The target is the InsJ-like helix-turn-helix domain-containing protein of insertion element IS150, from bacteria.

Target sequence: MTKGRDTTPEERIEIVRECIAGGDDYGGIALKYKVSYQQIYTWTKKYREMGEAGLEDRRGHRVGTLPSRTPEEELRDRIAQLEREKYDLEMENALLKKVKELERRRR

Starting binder, 77 residues: DDDDDEEDYMSEFTFRLEDGTTLHFAEDHEDGIVFASVLVEDANGNELAFVGKEFNSRPYELILDFFDAALEKILLQ

This is the structural model for those sequences.
């Protein structure tokens, strides 16, 4: 299983078209293009629902493309980032505890 | 203002069990909708299970409950 990576909309479209043509082999496509299974599953669903417009790149748009921001805008972006990181860490910690408990019960 | 500033993103959480089984949890966020999913692979990378559910917001407790229920069903069946 390949960890997700950043992609361009053009890459997503080509990957998804190959995935659909090959019969929705999400695992095989994920391995070939080094994307996560969940990424390709989601892109394929969006493409079928909305076509190429469903694969437009909204992720990380502000971080990589904004030339300048006011100090207030930078602080708002930082707060949002920290809140996101906090949520992710809390979810990961909760999942780790559940996974460890389940592993013990499987013994 | 009313610009379309909503960010799409995916969070992923990966765990490996002692027997080589790999668990991938994901939250894919688009337009305020979250698709939460669990992928289970064996030690060789073969898919054993994949389950997902959509949520209209990011209710931490509900998504965590979904992940917990999926783990119980897949790993303790």

Every structure here is computed rather than measured, and each change in binding reflects how favourably a structure prediction model rates that variant's interface, so whether any of these designs really binds is unknown.

### Round 1: p.Ser11Asn

How does the p.Ser11Asn variant, changed on the binder's first strand, stack up against the best design so far on predicted binding? Roughly level, so the starting design stays in place. Ser11 hydrogen-bonds to the target's Asp88, and Asn11 does the same. Both side chains are small to medium, polar and uncharged, which probably explains why the swap matters so little. Elsewhere, the binder's Glu27 now sits near Asp88, where two negative charges face each other, while its Leu75 picks up contact with the target's Leu102.

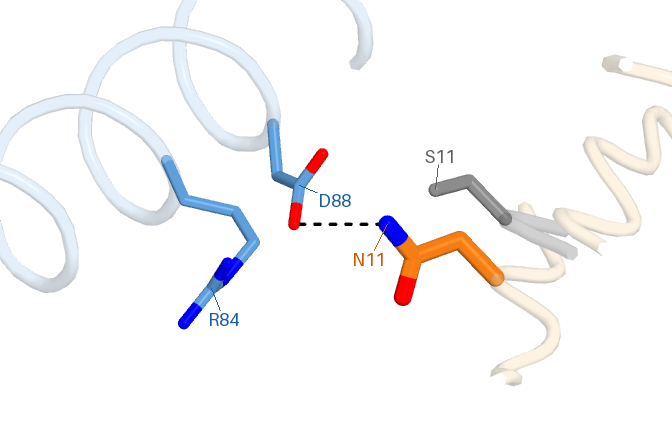
The binder mutation p.Ser11Asn, with the old side chain in gray, the new one in orange and the target's Arg84 and Asp88 in blue. Each close-up shows one of several predicted models, with close polar atoms joined by dashes; a bond that most other predictions lack is treated as absent in the text.

### Round 2: p.Glu30Asp

Could p.Glu30Asp, on the binder's second strand, weaken the interaction with the target? Unlikely; it is predicted to strengthen it, and the mutation is carried forward into the best design so far. Glu30 forms a salt bridge with the target's Lys46. Asp30 keeps that salt bridge and also rests against the lysine's side chain. The negative charge is the same and only the length differs, so the shorter acid may simply suit this spot better.

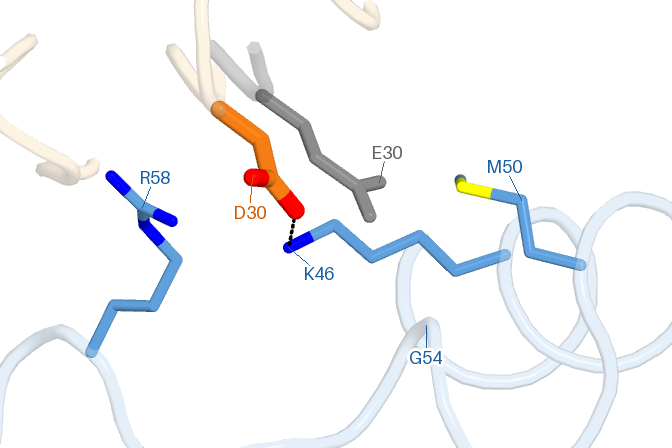
The binder mutation p.Glu30Asp beside the target's Lys46, Met50, Gly54 and Arg58.

### Round 3: p.Ala26Tyr

Is p.Ala26Tyr, also on the second strand, a favourable change for binding the target? No, it is predicted to be unfavourable, and the design with Asp30 stays the best so far. Ala26 lies against the target's Gln38, and Tyr26 still does. The losses are nearby: the binder's His24 no longer makes its backbone hydrogen bond to Gln38, Met10 leaves Gln39, and Asp28 trades its salt bridge with Lys46 for a hydrogen bond to Thr42. A likely reason is size, since tyrosine is far bulkier than alanine and may push its neighbours out of place.

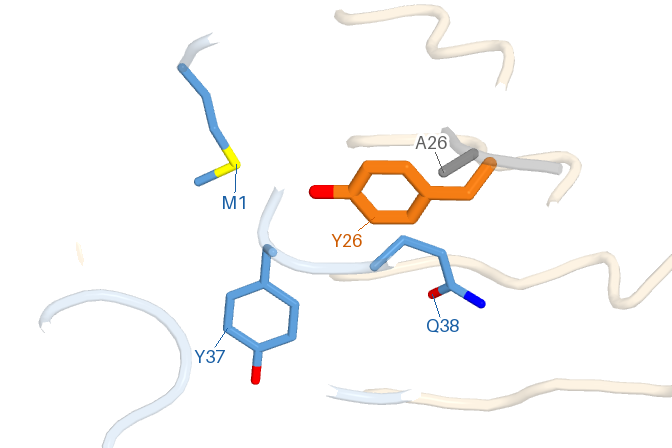
The binder mutation p.Ala26Tyr, with the target's Met1, Tyr37 and Gln38.

### Round 4: p.Asp28Asn

Does p.Asp28Asn, on the second strand, make this binder a weaker binder of the target? Yes, weaker by prediction, so Asp28 is kept. Asp28 touches the target's Thr42 and forms a salt bridge with Lys46. Asn28 stays on Thr42 and gains a hydrogen bond to it, but the salt bridge is gone. Asparagine is nearly the same size as aspartate but has no charge, so the lost attraction to a lysine is the probable cost. Contacts also shift further away: the binder's Met10 comes off Gln38 and Gln39, while its Glu54 gains a salt bridge with Lys45.

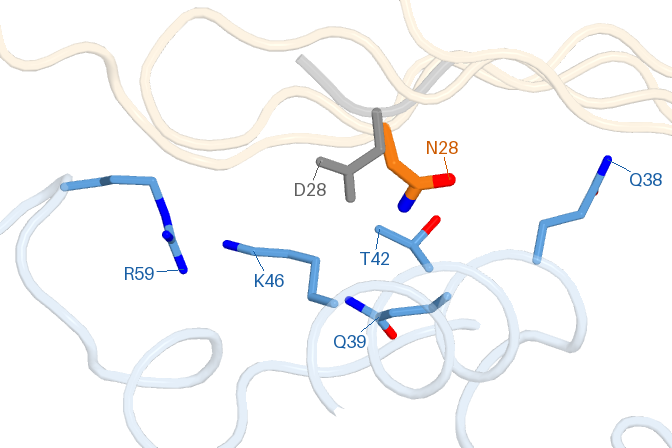
The binder mutation p.Asp28Asn, with the target's Gln38, Gln39, Thr42, Lys46 and Arg59.

### Round 5: p.Leu75Phe

How does the p.Leu75Phe variant, near the end of the binder's helix, compare with the best design so far on predicted binding? The two are about level, and the best design so far does not change. Leu75 lies along the target's Arg106; Phe75 does too, and also reaches Leu102. At the same time, the binder's Leu71 loses its own contact with Leu102. One greasy side chain replaces another, and the new contact may do little more than stand in for the lost one.

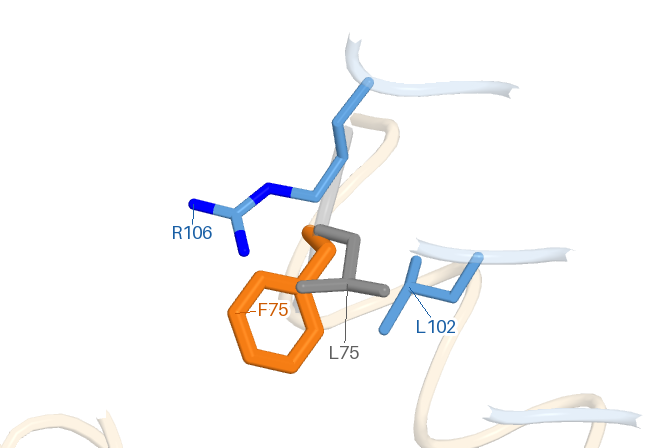
The binder mutation p.Leu75Phe, with the target's Leu102 and Arg106.

### Round 6: p.Asp68Trp

Could p.Asp68Trp, in the middle of the binder's helix, weaken the interaction with the target? Yes, the prediction is that it does, and Asp68 stays. Asp68 both touches the target's Lys98 and forms a salt bridge with it. Trp68 keeps the touch but, having no negative charge, cannot keep the salt bridge. That loss is the plainest candidate for the drop. The binder's Phe15 also leaves Val99, and Ser37 loses its backbone hydrogen bond to Gln38, so the mutation may not act through Lys98 alone.

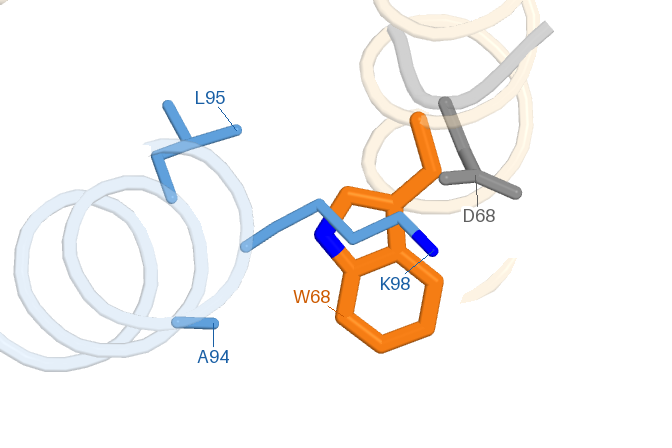
The binder mutation p.Asp68Trp, with the target's Ala94, Leu95 and Lys98.

### Round 7: p.Glu41Asp

Is p.Glu41Asp, on the binder's third strand, a change that favours binding the target? The prediction says no, it is unfavourable, and Glu41 remains. Glu41 makes only a glancing contact with the target's Met1, and Asp41 makes no lasting contact at all. The shorter side chain may fall short of Met1. Yet so slight a contact hardly accounts for the result. The binder's Phe35 also comes away from Thr42, Lys45 and Lys46, though why it does so is not clear from the contacts.

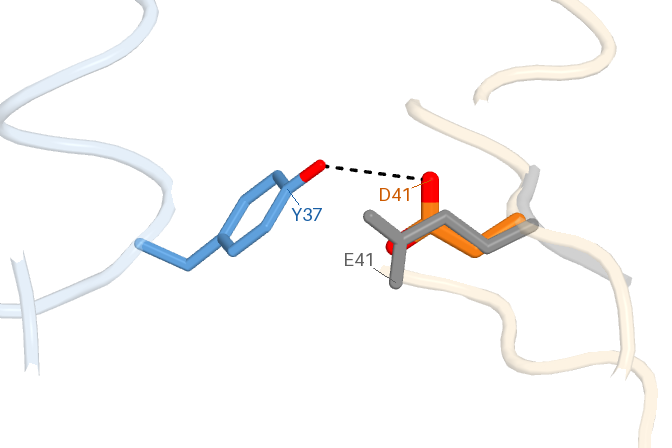
The binder mutation p.Glu41Asp near the target's Tyr37, with the earlier binder laid onto the new pose.

### Round 8: p.Asp1Glu

Does p.Asp1Glu, at the very start of the binder, make it a weaker binder of the target? No, predicted binding is essentially unchanged, and so is the best design so far. Neither Asp1 nor Glu1 holds any steady contact with the target. The charge is the same and the side chain is only slightly longer, so with nothing close by to meet, there is little reason to expect a difference.

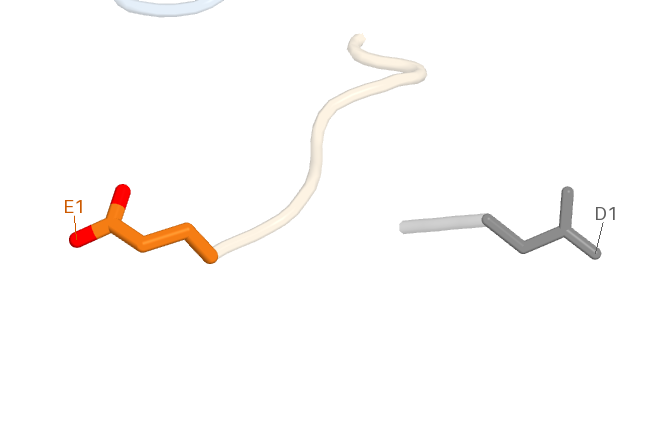
The binder mutation p.Asp1Glu, with the earlier binder laid onto the new pose and no target residue close enough to draw.

### Round 9: p.Glu27Met

How does the p.Glu27Met variant, on the second strand, measure up to the best design so far on predicted binding? It comes out about even, and Glu27 is retained. Glu27 hydrogen-bonds to the target's Tyr87 and lies against it. Met27 gives up the hydrogen bond, stays on Tyr87 and adds contact with Met91. The likely reading is a trade, with a polar contact exchanged for a greasy one on a surface that offers partners for both.

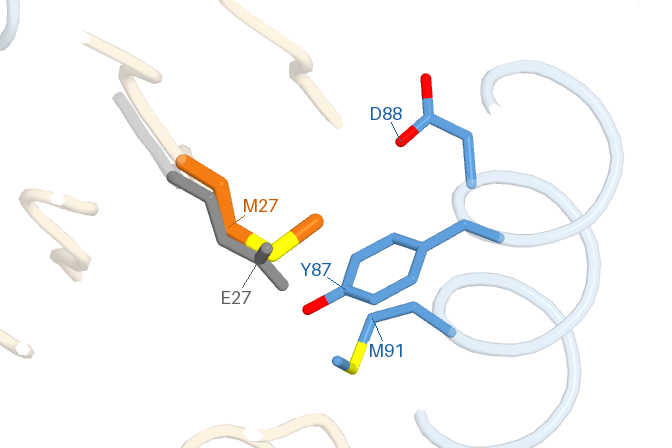
The binder mutation p.Glu27Met, with the target's Tyr87, Asp88 and Met91.

### Round 10: p.Tyr9Phe

Could p.Tyr9Phe, in the loop before the first strand, weaken the interaction with the target? Unlikely; predicted binding stays similar, and Tyr9 is left in place. Tyr9 lies against the target's Arg84, and Phe9 does the same. The two differ only by a hydroxyl group, which makes no recorded contact with the target, so losing it probably costs little. Elsewhere, the binder's Asp30 gains a salt bridge with the target's Arg58, without a clear change in the overall prediction.

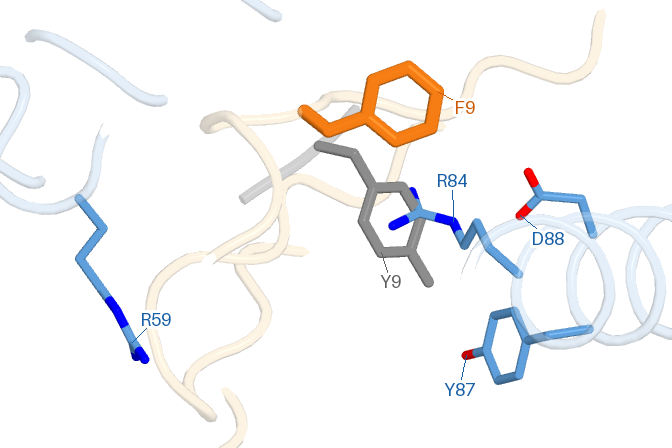
The binder mutation p.Tyr9Phe, with the target's Arg59, Arg84, Tyr87 and Asp88.

### Round 11: p.Phe25Met

Is p.Phe25Met, on the second strand, a favourable change for binding the target? It is predicted to be unfavourable, so Phe25 stays. Phe25 sits against the target's Leu95 and Val99; Met25 keeps Leu95 but loses Val99. Methionine is greasy too, so what goes missing is the aromatic ring, and that may be what this spot misses. Other contacts move as well: the binder's Phe35 leaves Thr42 and Lys46, and Ser37 loses its backbone hydrogen bond to Gln38.

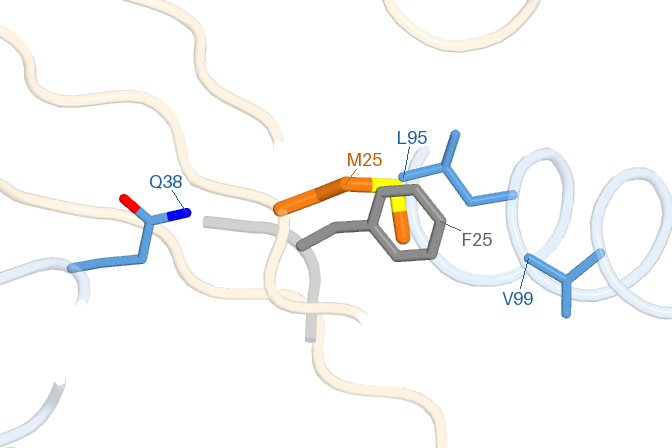
The binder mutation p.Phe25Met, with the target's Gln38, Leu95 and Val99.

### Round 12: p.Glu41Trp

Does p.Glu41Trp, back at the third-strand position already tried with aspartate, make this binder a weaker binder of the target? Yes, it is predicted to be weaker, and Glu41 stays again. Trp41 settles firmly against the target's Met1, which Glu41 only grazes. Even so, the binder's His24 loses its backbone hydrogen bond to Gln38, and Phe35 leaves Thr42 and Lys45. With a shorter acid and a large aromatic both falling behind, glutamate's particular mix of size and charge may suit this place, though the contacts do not show why.

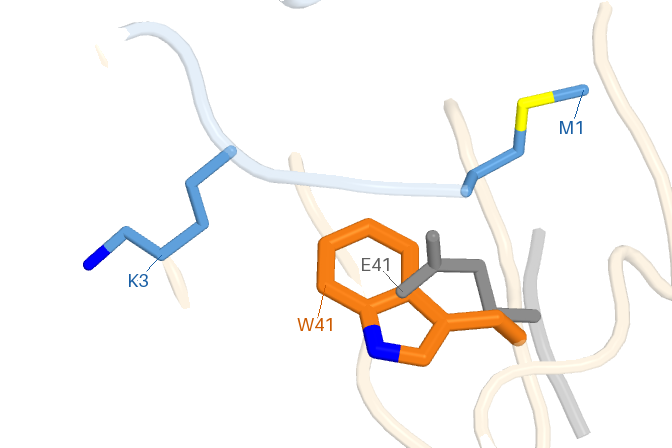
The binder mutation p.Glu41Trp, with the target's Met1 and Lys3.

### Round 13: p.Ser37Tyr

How does the p.Ser37Tyr variant, on the third strand, stand against the best design so far on predicted binding? Behind it, so Ser37 is kept. Ser37 hydrogen-bonds to the target's Gln38 through both its backbone and its side chain, and touches Tyr41. Tyr37 holds on to Gln38 and Tyr41 and adds a hydrogen bond to Thr42, but the backbone bond disappears. His24's backbone bond to Gln38 goes too, and the binder's Asp30 no longer rests on Lys46. Tyrosine's bulk probably disturbs more than its new contact repays.

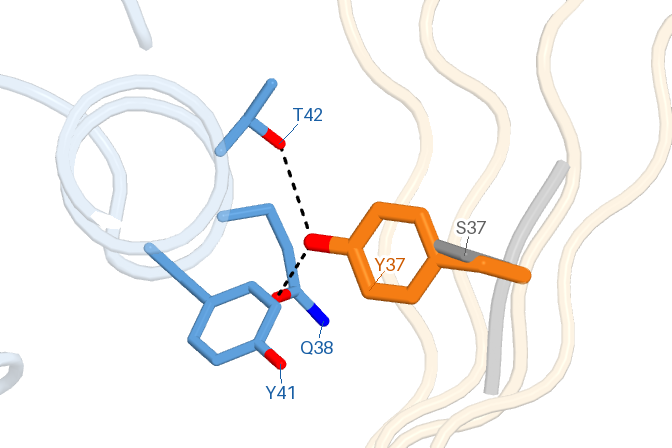
The binder mutation p.Ser37Tyr, with the target's Gln38, Tyr41 and Thr42 and the earlier binder laid onto the new pose.

### Round 14: p.Phe50His

Could p.Phe50His, on the binder's fourth strand, weaken the interaction with the target? Yes, and by a large margin in the prediction; Phe50 stays. Phe50 lies against the target's Tyr37 and Tyr41, and His50 still touches both. The contact list at this position therefore does not explain so steep a fall. Histidine is aromatic but much more polar, so it may be a poorer match for two tyrosine rings. The binder's Phe35 also leaves Thr42 and Lys46, and Ser37 loses its backbone bond to Gln38.

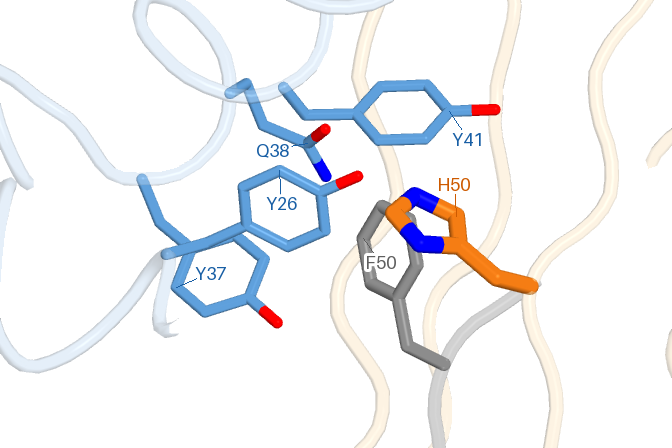
The binder mutation p.Phe50His, with the target's Tyr26, Tyr37, Gln38 and Tyr41.

### Round 15: p.Phe35Gln

Is p.Phe35Gln, on the third strand, a helpful change for binding the target? Neither helpful nor harmful, according to the prediction, and the best design so far keeps Phe35. Phe35 touches the target's Thr42, Lys45 and Lys46, while Gln35 touches only Lys45. The binder's Ser37 also comes off Tyr41. These target residues are polar or charged, so a polar glutamine is probably at home among them, even with fewer contacts.

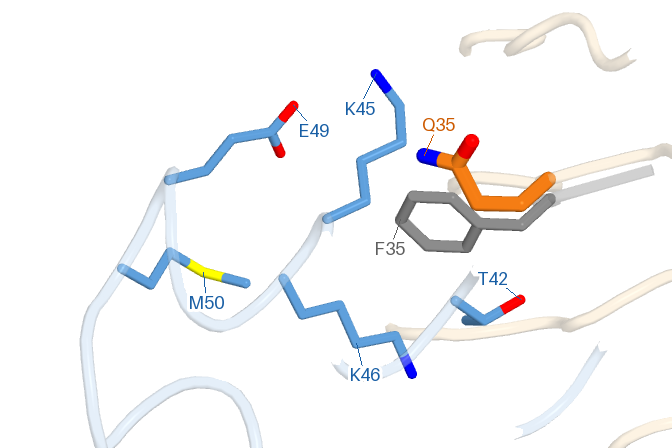
The binder mutation p.Phe35Gln, with the target's Thr42, Lys45, Lys46, Glu49 and Met50.

### Round 16: p.Phe25Leu

Does p.Phe25Leu, at the second-strand position tried earlier with methionine, make this binder a weaker binder of the target? Yes, weaker by prediction, and Phe25 is kept once more. Like Met25, Leu25 stays on the target's Leu95 and loses Val99. Two greasy side chains without a ring have now fallen short here, which fits the idea that the aromatic ring itself matters. The binder's Ser37 also loses its backbone bond to Gln38 and its contact with Tyr41, and Glu47 no longer lies against Tyr37.

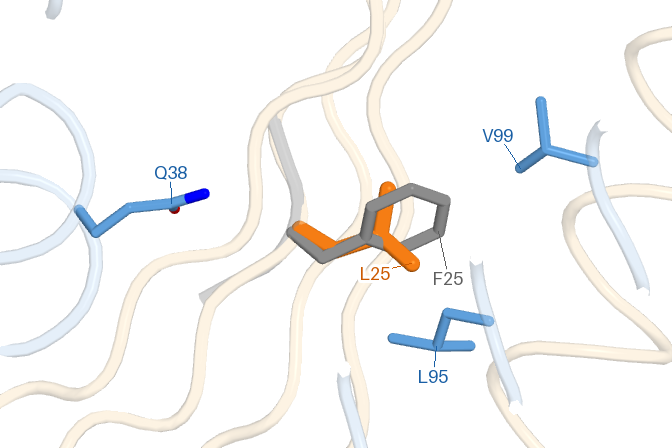
The binder mutation p.Phe25Leu, with the target's Gln38, Leu95 and Val99.

### Round 17: p.His29Tyr

How does the p.His29Tyr variant, on the second strand, rank against the best design so far on predicted binding? Below it, so His29 remains. His29 lies against the target's Tyr87, whereas Tyr29 only grazes it. Both side chains are aromatic, so the ring alone is not enough. Tyrosine is the larger of the two, and it may fit less well here. No other contact changes, which leaves this weakened touch as the only visible clue.

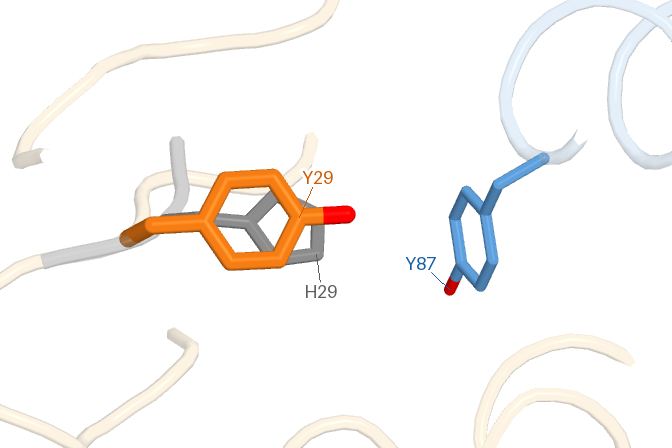
The binder mutation p.His29Tyr, with the target's Tyr87.

### Round 18: p.Ala36Phe

Could p.Ala36Phe, on the third strand, weaken the interaction with the target? Yes, it is predicted to, and Ala36 stays. Ala36 has no steady contact with the target, while Phe36 reaches Met91. That gain comes with losses: the binder's Phe13 leaves Met91, and Glu27 gives up both its hydrogen bond to Tyr87 and its contact there. The large ring probably crowds side chains that were already using this surface.

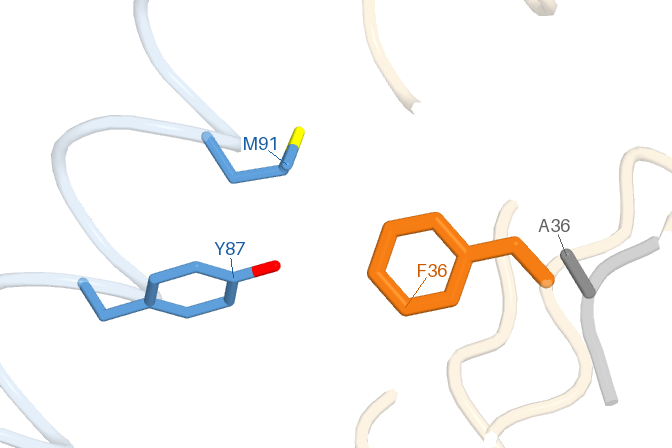
The binder mutation p.Ala36Phe, with the target's Tyr87 and Met91.

### Round 19: p.Gly52Pro

Is p.Gly52Pro, on the fourth strand, a favourable change for binding the target? Yes, the prediction favours it, and Pro52 joins Asp30 in the best design so far. Gly52 hardly meets the target's Tyr41, while Pro52 lies firmly against it. Glycine has no side chain to offer, so the proline ring probably helps by giving the tyrosine something to rest on. The binder's Glu54 also gains a salt bridge with Lys45 and Met10 reaches Thr42, while Phe13 leaves Leu95, Ser37 leaves Tyr41 and Phe67 leaves Met91.

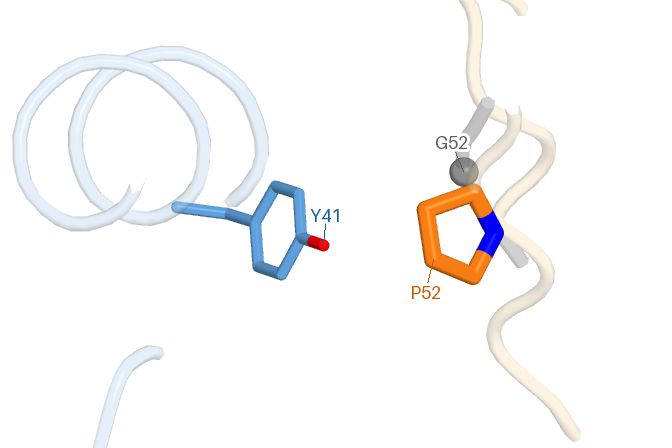
The binder mutation p.Gly52Pro, with the target's Tyr41.

### The overall best design

The best design overall carries two mutations, p.Glu30Asp and p.Gly52Pro, and is predicted to bind far better than the starting design.

Final binder: DDDDDEEDYMSEFTFRLEDGTTLHFAEDHDDGIVFASVLVEDANGNELAFVPKEFNSRPYELILDFFDAALEKILLQ

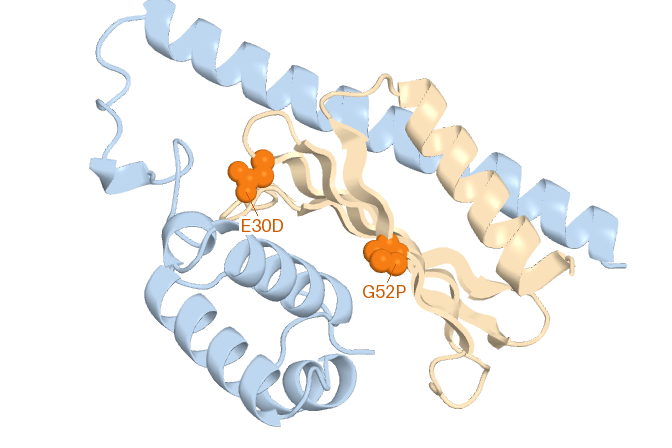
The whole final complex, with the target in pale blue, the binder in pale orange and the side chains that differ from the start as orange spheres.

### What this target wants from a binder

The target's long helix offers a greasy stripe, Met91, Leu95, Leu96, Val99 and Leu102. The binder covers it with Phe13, Phe15 and Phe25 on its strands and Ile63, Leu64, Phe67 and Leu71 on its helix. Of these, only position 25 is tested, and there the predictions favor phenylalanine over leucine or methionine. Contact with Val99 is not the whole story, because the final design's Phe25 no longer touches it.

Around that stripe, the target is rich in lysine and arginine, so acids suit the binder. The predictions favor keeping Asp28 and Asp30 facing Lys46, and Asp68 facing Lys98. At position 30, aspartate is preferred to glutamate.

Tyr37 and Tyr41 want something greasy to lie against: phenylalanine at 50, not histidine, and proline at 52 rather than glycine.

The predictions advise against large aromatics at positions 26, 36 and 37, where small residues leave room for their neighbours. Glutamate at 41 and histidine at 29 are also best left alone, for reasons the contacts only partly show. Positions 1, 9, 11, 27, 35 and 75 each tolerate the one swap tried, which makes them reasonable places to vary, though one tolerated swap does not promise another.